# Design review: a minibinder for a Desulfovibrionaceae SGNH hydrolase-type esterase

The target is an SGNH hydrolase-type esterase domain-containing protein from Desulfovibrionaceae.

Target sequence: MRIVFVGDSLTVGVGDETYLGWPGRLCAASSAAGLPLTLYNLGVRSETSRHIKNRLGRELPPRLLPRDEARVVLSFGVNDAKIENGRRKVELAESVDNLFEIVSKTSSLCPTLMVGPPPVLDDAYRARIEELSDVFAGSCAEMGLPYLDMCRPLCRQSAYLDSLAAVGDGYHPGAAGYAAFAARVGEWEAWQGWFV

Starting binder sequence: SRRLERRVAKYLRRLERARALLQQAYERALADAEGAADPEAATRKAERSHARLVAELVEDEPDSLRELKEENEEWLRRGGPDD

Computed backbone of the complex, before any changes:
């Protein structure tokens, strides 16, 4: 099985001193259960849903063959919700549209899962991420795509919040935060269902 | 312009969908507030969040329509088809 992780700096694992991020930890844990995996990490720093939408047509096909063994995990939205010039970097209606186009493309090719954006330290920014995540969850439900909320649950975990504080930029966790992120994804029934 | 009309209609339809998703999230938050530790505070929080998000969509619309118009004018200026 090959799994393509598509997202932003949080998918890259920026801030992780081990360079595993959450995709590396998630795949290492699942591979230890006896299923060989190929991990493709297509995270890009600073990317919004708009950037991701615009590059998928070039970047997915080489990594999806043979398609019967391919899977996609999507995660984005932190950068969409960032304030730039008094507005969200991507307006809410566009974020929903971009999600629809991304999911329509990936789901037409292989089984796809969506993992929501994680929290940041700033309260107002985190609230915008929570709101965007609620809208993404509704959109994914309408499309029949499994969606995992990350923002609220990780905000209640000291391992994640302390890791954000220790890194110090308010956006990226270190190793401990990415381990907490990976653990939450790893216990998700939709993820586990890919290995049964 | 036919291209502009189609793109504006697409945008307006997406704005309506975003509004519907905000309404669904709001109704879910109100239902969750009934079981919260402080139901009145949770209800007020849900109401403020919904009002702010709706206002944000309203405030974004003029800029988004202007951007669509400007992009279409550039497309036609470069010889792009009006389809």
């Amino acid at each position: 099985m090959r799994i393509v992780f598509v997202g932003d700096s949080l998918t890259v694992g920026v801030g992780d001193e081990t360079y595993l991020g959450w995709p590396g930890r998630l795949c290492a844990a699942s591979s230890a259960a006896g299923l060989p995996l190929t991990l493709y990490n297509l995270g890009v720093r600073s990317e919004t849903s708009r950037h991701i939408k615009n590059r998928l047509g070039r970047e997915l096909p080489p990594r999806l063959l043979p398609r019967d063994e391919a899977r996609v995990v999507l995660s984005f939205g932190v950068n969409d919700a960032k304030i730039e010039n008094g507005r969200r970097k991507v307006e809410l209606a566009e974020s929903v549209d971009n999600l629809f186009e991304i999911v329509s493309k990936t789901s037409s090719l292989c089984p796809t899962l969506m993992v929501g954006p994680p929290p940041v330290l700033d309260d107002a920014y985190r609230a915008r991420i929570e709101e965007l995540s609620d809208v993404f969850a509704g959109s994914c439900a309408e499309m029949g795509l499994p969606y995992l909320d990350m923002c609220r649950p990780l905000c209640r975990q000291s391992a994640y919040l302390d890791s954000l504080a220790a890194v110090g930029d308010g956006y990226h966790p270190g190793a401990a935060g990415y381990a907490a992120f990976a653990a939450r994804v790893g216990e998700w029934e939709a993820w586990q269902g890919w290995f049964v | 312009s036919r291209r502009l009309e189609r793109r504006v209609a697409k945008y307006l339809r997406r704005l309506e969908r975003a509004r519907a998703l905000l309404q669904q999230a709001y109704e879910r938050a109100l239902a969750d507030a009934e079981g919260a530790a402080d139901p009145e505070a949770a209800t007020r929080k849900a109401e403020r969040s919904h009002a702010r998000l709706v206002a944000e969509l309203v405030e974004d619309e003029p800029d988004s329509l202007r951007e669509l118009k400007e992009e279409n004018e550039e497309w036609l200026r470069r010889g792009g088809p009006d389809d």

All structures and outcomes here are computed predictions rather than measurements, and real binding may differ.

## Round 1: Q24E and S64R

In the starting binder, Q24 on helix 1 hydrogen-bonds to target E142, and S64 on helix 2 to target E91. Together, Q24E and S64R are predicted to diminish binding sharply. No reliable complex emerges. Glutamate probably repels target E142, while arginine may be too long for the serine's place beside the E91 loop.

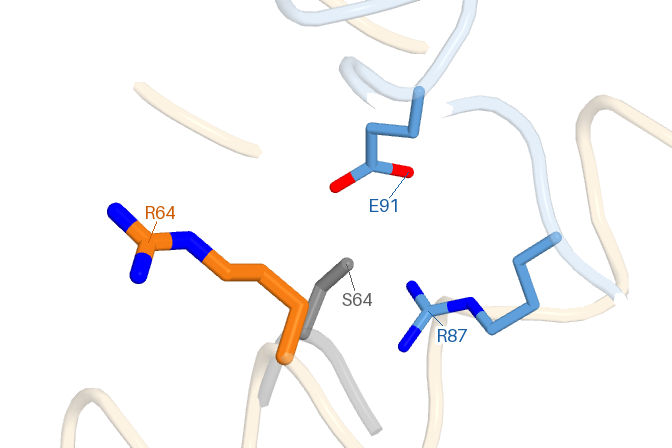
S64R overlaid on the parent's pose, with the old side chain gray, the new one orange and target R87 and E91 blue. Here and below, any dashes link polar atoms that lie close in one sampled model; a bond that most other predictions lack is treated as absent in the text.

## Round 2: L22W and D63W

Tryptophan replaces binder L22, which rests against target L92, and binder D63, which forms a salt bridge with target R87. This pair is predicted to diminish binding greatly. The binder's placement becomes uncertain, possibly because a large ring crowds L92 or because R87 loses an acidic partner.

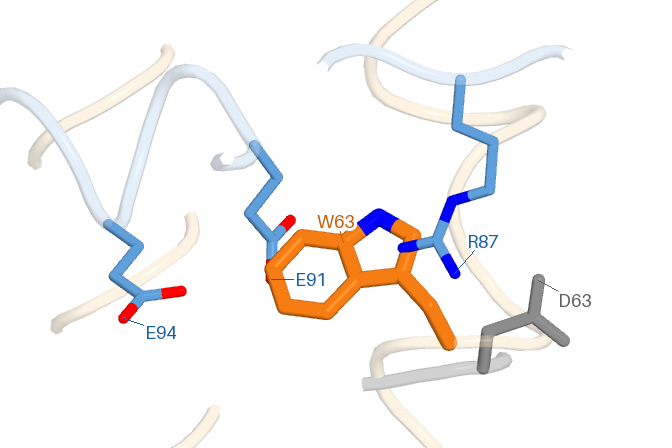
D63W overlaid on the parent's pose, near target R87, E91 and E94.

## Round 3: D60H and S64R

Binder D60 pairs with target R87 but also lies against the like-charged E91, the hydrogen-bond partner of binder S64. The substitutions D60H and S64R are predicted to diminish binding severely. H60 leans on R87, and R64 finds no lasting contact. Losing the salt bridge and hydrogen bond seems to outweigh any relief from repulsion.

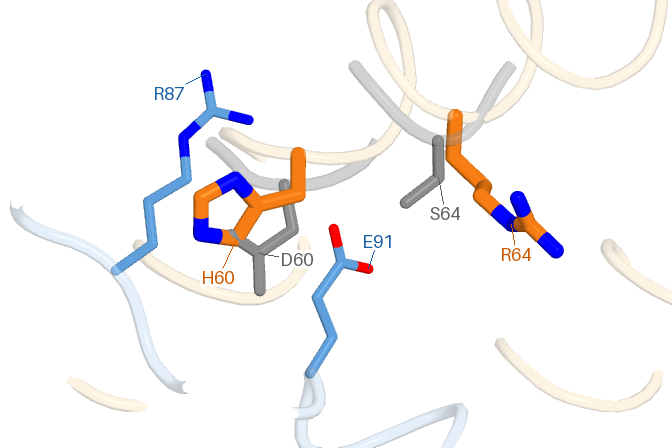
D60H and S64R beside target R87 and E91.

## Round 4: L22M and L53Y

L22M and L53Y change the binder leucines that touch target L92 and E131, respectively. The combination is predicted to diminish binding by a wide margin. With no dependable pose, the cause is unclear, though flexible methionine or bulky tyrosine may fit less snugly than leucine.

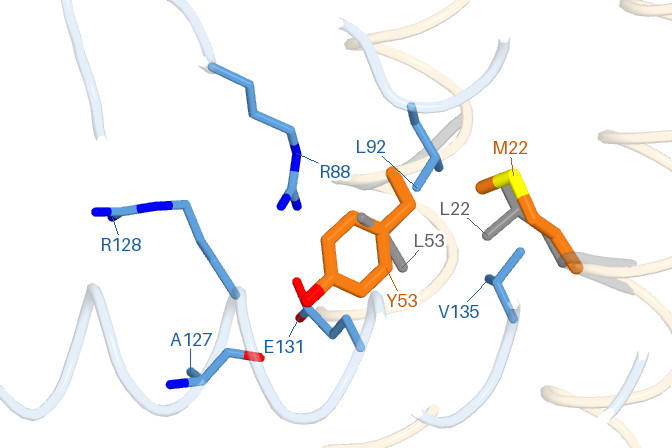
L53Y and L22M overlaid on the parent's pose, among target residues including R88, L92, E131 and V135.

## Round 5: L15E and S64H

Binder L15 only grazes target A93, while binder S64 hydrogen-bonds to target E91. Introducing L15E and S64H is predicted to diminish binding strongly. The new contacts cannot be assigned reliably. A charge beside nonpolar A93 could be costly, as could a ring in place of the small serine.

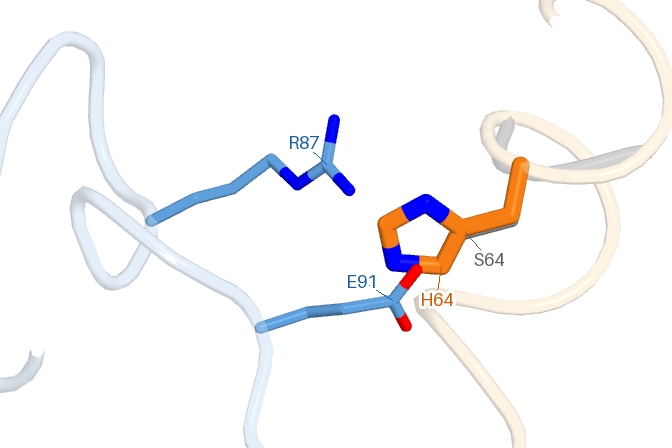
S64H overlaid on the parent's pose, with target R87 and E91.

## Round 6: Y11F and E67F

Phenylalanine replaces binder Y11, in light contact with target E91, and binder E67, salt-bridged to target R87. These changes are predicted to diminish binding greatly, and they leave the bound arrangement unresolved. Both remove polar groups facing a charged loop, which is probably a poor setting for plain aromatic rings.

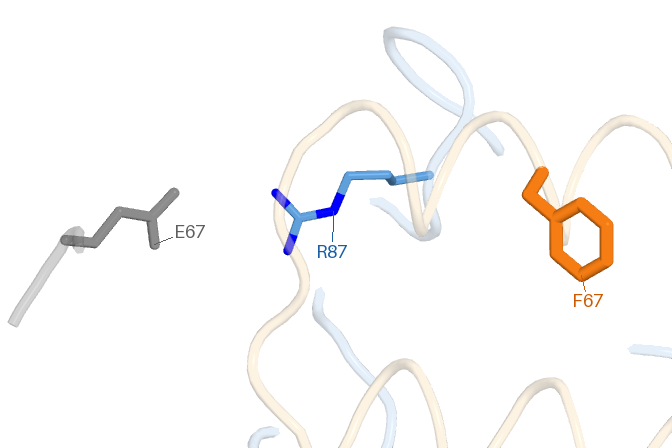
E67F overlaid on the parent's pose, next to target R87.

## Round 7: K10N and R52D

Binder K10 brushes target E101, and binder R52 forms a salt bridge with target E131. K10N with R52D is predicted to diminish binding steeply. No trustworthy pose results. Aspartate would turn attraction to E131 into repulsion, and both substitutions remove positive charge opposite an acidic surface.

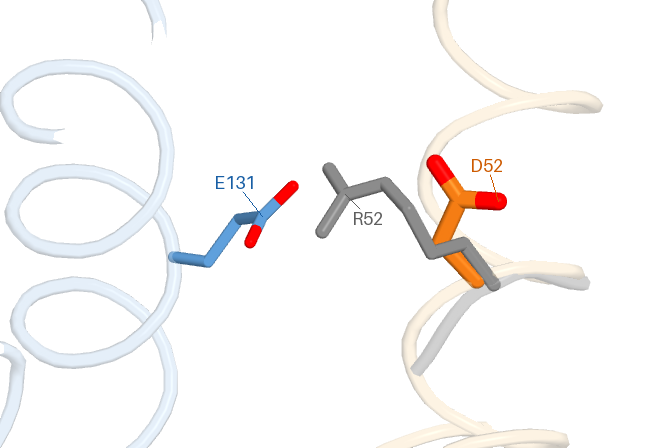
R52D overlaid on the parent's pose, opposite target E131.

## Round 8: S1D and S64K

S1D alters the binder's N-terminus, which has no consistent target contact, and S64K replaces the serine bonded to target E91. The pair is predicted to diminish binding sharply, so the starting design remains the parent sequence. The variant has no well-defined pose. Since position 1 lacks a partner, suspicion falls on position 64, where lysine, arginine and histidine may all be too large to reproduce serine's hydrogen bond.

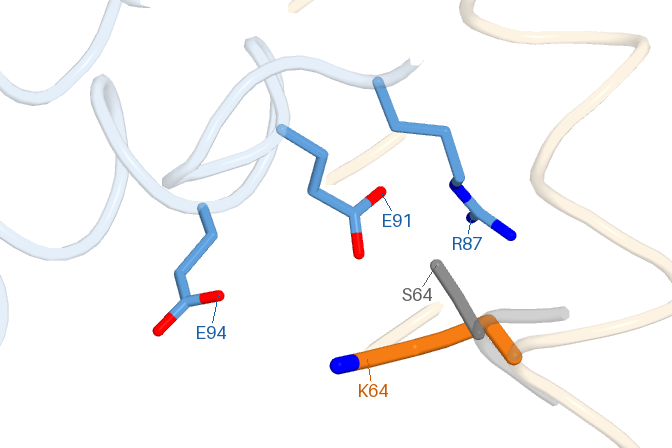
S64K with target R87, E91 and E94.

## Round 9: R14M and A29N

On helix 1, binder R14 lies against target D97 and forms a salt bridge with it, while binder A29 has no regular partner. R14M and A29N are predicted to boost binding greatly, and this variant becomes the parent sequence.

M14 spreads across target A93, E94 and D97, and N29 hydrogen-bonds to target D134. Binder K10 takes over the salt bridge to D97, and binder Y11 and A25 settle against target E91 and D134, respectively, although binder D63 loses its bridge to target R87. Helix 1 appears better seated along its length, but neither substitution can be credited alone.

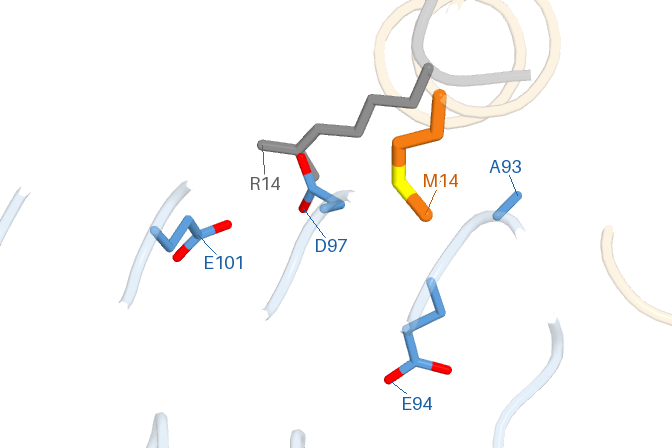
R14M with target A93, E94, D97 and E101.

## Round 10: Y11F and E67H

Binder Y11 now rests on target E91 and hydrogen-bonds to it, while binder E67 pairs with target R87. Relative to the new parent sequence, Y11F and E67H are predicted to diminish binding severely. Neither new residue keeps a stable contact. Binder D63 regains its bridge to R87, but binder E56 stops packing against target R88. The tyrosine hydroxyl, the carboxylate or both probably help hold this loop.

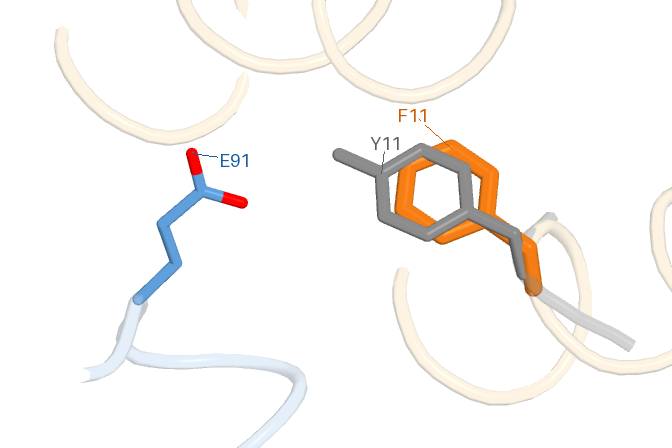
Y11F beside target E91.

## Round 11: R17K and L21N

Binder R17 touches target V96, and binder L21 nestles among target V96, V135, G138 and S139. Making R17K and L21N is predicted to diminish binding strongly. The complex is too uncertain to read. Asparagine likely suits this largely nonpolar patch poorly, though the lysine may also contribute.

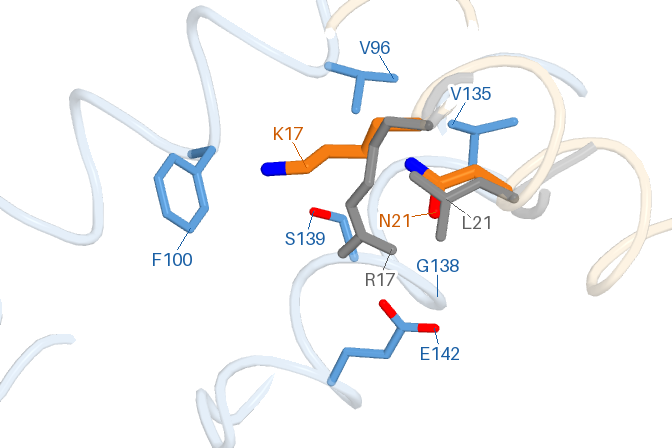
L21N and R17K overlaid on the parent's pose, with target residues including V96, F100, V135, G138 and S139.

## Round 12: M14Q and D63R

Binder M14 covers target A93, E94 and D97, whereas binder D63 only skims target R87. M14Q and D63R are predicted to leave binding about unchanged, and the parent sequence is retained.

Q14 touches and hydrogen-bonds to D97, and R63 lies against R87 despite their like charges. Binder K10 and D60 lose their salt bridges to D97 and R87, and binder E56 loses its packing on target R88. Gains and losses may roughly cancel.

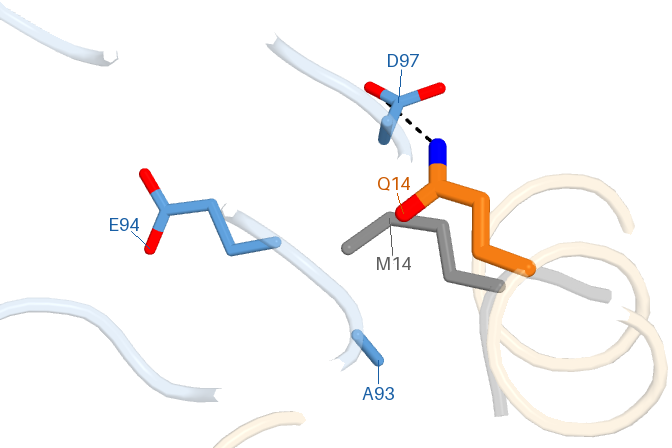
M14Q with target A93, E94 and D97.

## Round 13: R52M and L53K

Binder R52 sits near the like-charged target R88 and bridges to target E131, which binder L53 also contacts. R52M plus L53K is predicted to diminish binding greatly. No credible pose is found. Shifting the positive charge along by one residue apparently cannot replace the original combination of salt bridge and leucine packing.

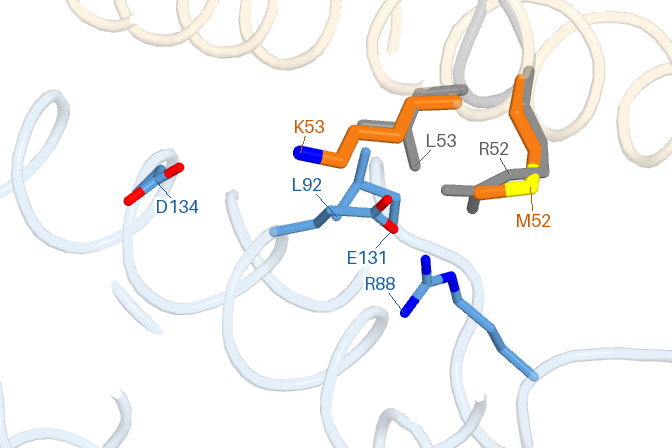
L53K and R52M overlaid on the parent's pose, with target R88, L92, E131 and D134.

## Round 14: Q24R and D63R

Arginine replaces binder Q24, hydrogen-bonded to target E142, and binder D63, in marginal contact with target R87. The two substitutions are predicted to boost binding, and both pass into the parent sequence.

R24 forms a salt bridge with E142, and R63 rests against the like-charged R87. Binder S49 gains packing on target E131, while binder D60 loses its bridge to R87. Charge pairing with E142 is the likelier source of the gain, consistent with the Q24E variant in round 1 and the neutral result with D63R in round 12, but no variant isolates it.

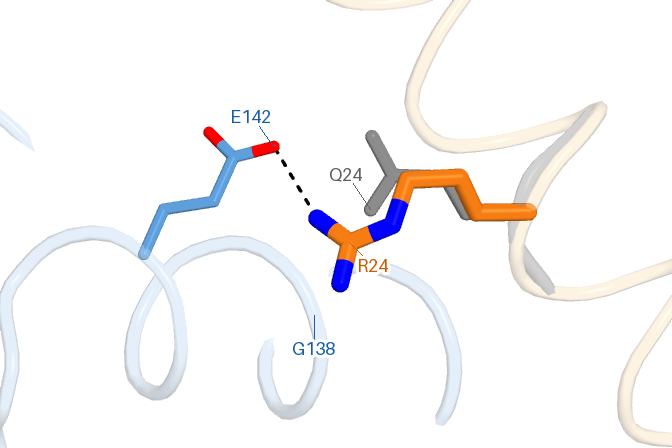
Q24R with target G138 and E142.

## Round 15: R17I and L21F

Binder R17 now lies against target F100, and binder L21 still sits among target V96, V135, G138 and S139. R17I and L21F are predicted to diminish binding sharply and are not carried forward. The binder cannot be placed with confidence. Phenylalanine may overfill the leucine's site, and the shorter isoleucine may not reach F100.

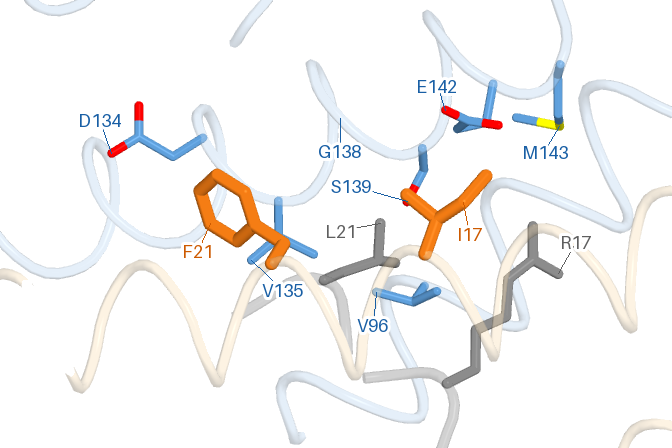
L21F and R17I among target residues including V96, V135, G138 and S139.

## The resulting design

The best design is the round 14 variant. Its substitutions, R14M, Q24R, A29N and D63R, are together predicted to boost binding greatly over the start.

Final binder sequence: SRRLERRVAKYLRMLERARALLQRAYERNLADAEGAADPEAATRKAERSHARLVAELVEDEPRSLRELKEENEEWLRRGGPDD

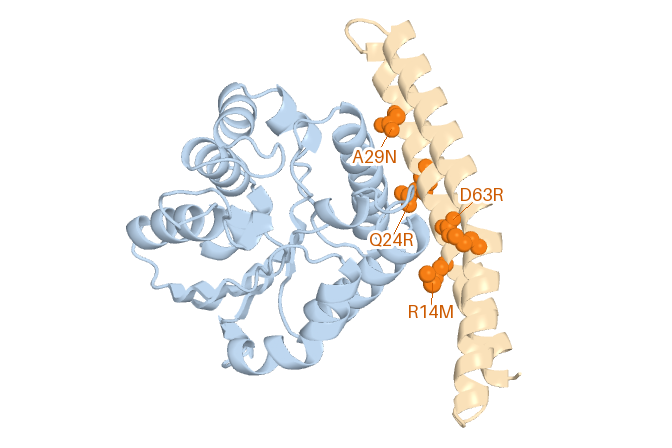
The whole final complex, with the target pale blue, the binder pale orange and the side chains that differ from the start as orange spheres.

## What this target wants from a binder

The predictions favor a compact nonpolar center ringed by matched polar groups, though the paired substitutions make each position's preference an inference. Leucine suits binder position 21, against target V96, V135, G138 and S139, and positions 22 and 53, against target L92 and E131. Methionine at binder position 14 is favored together with N29, which bonds to target D134. Glutamine at 14 appears tolerable alongside R63.

Around that center, the target's acidic helices favor basic partners: binder K10 for D97 and E101, R24 for E142, and R52 for E131. Target E91 is best served by the hydroxyls of binder Y11 and S64, while binder position 63 accepts aspartate or arginine beside target R87.

The predictions argue against aromatic rings at binder positions 21, 22 and 53, polar replacements at 21 or 53, acids at 24 or 52, and large side chains at 64. Binder R17, D60 and E67 also merit caution, since every variant that changes them is predicted to bind far more weakly.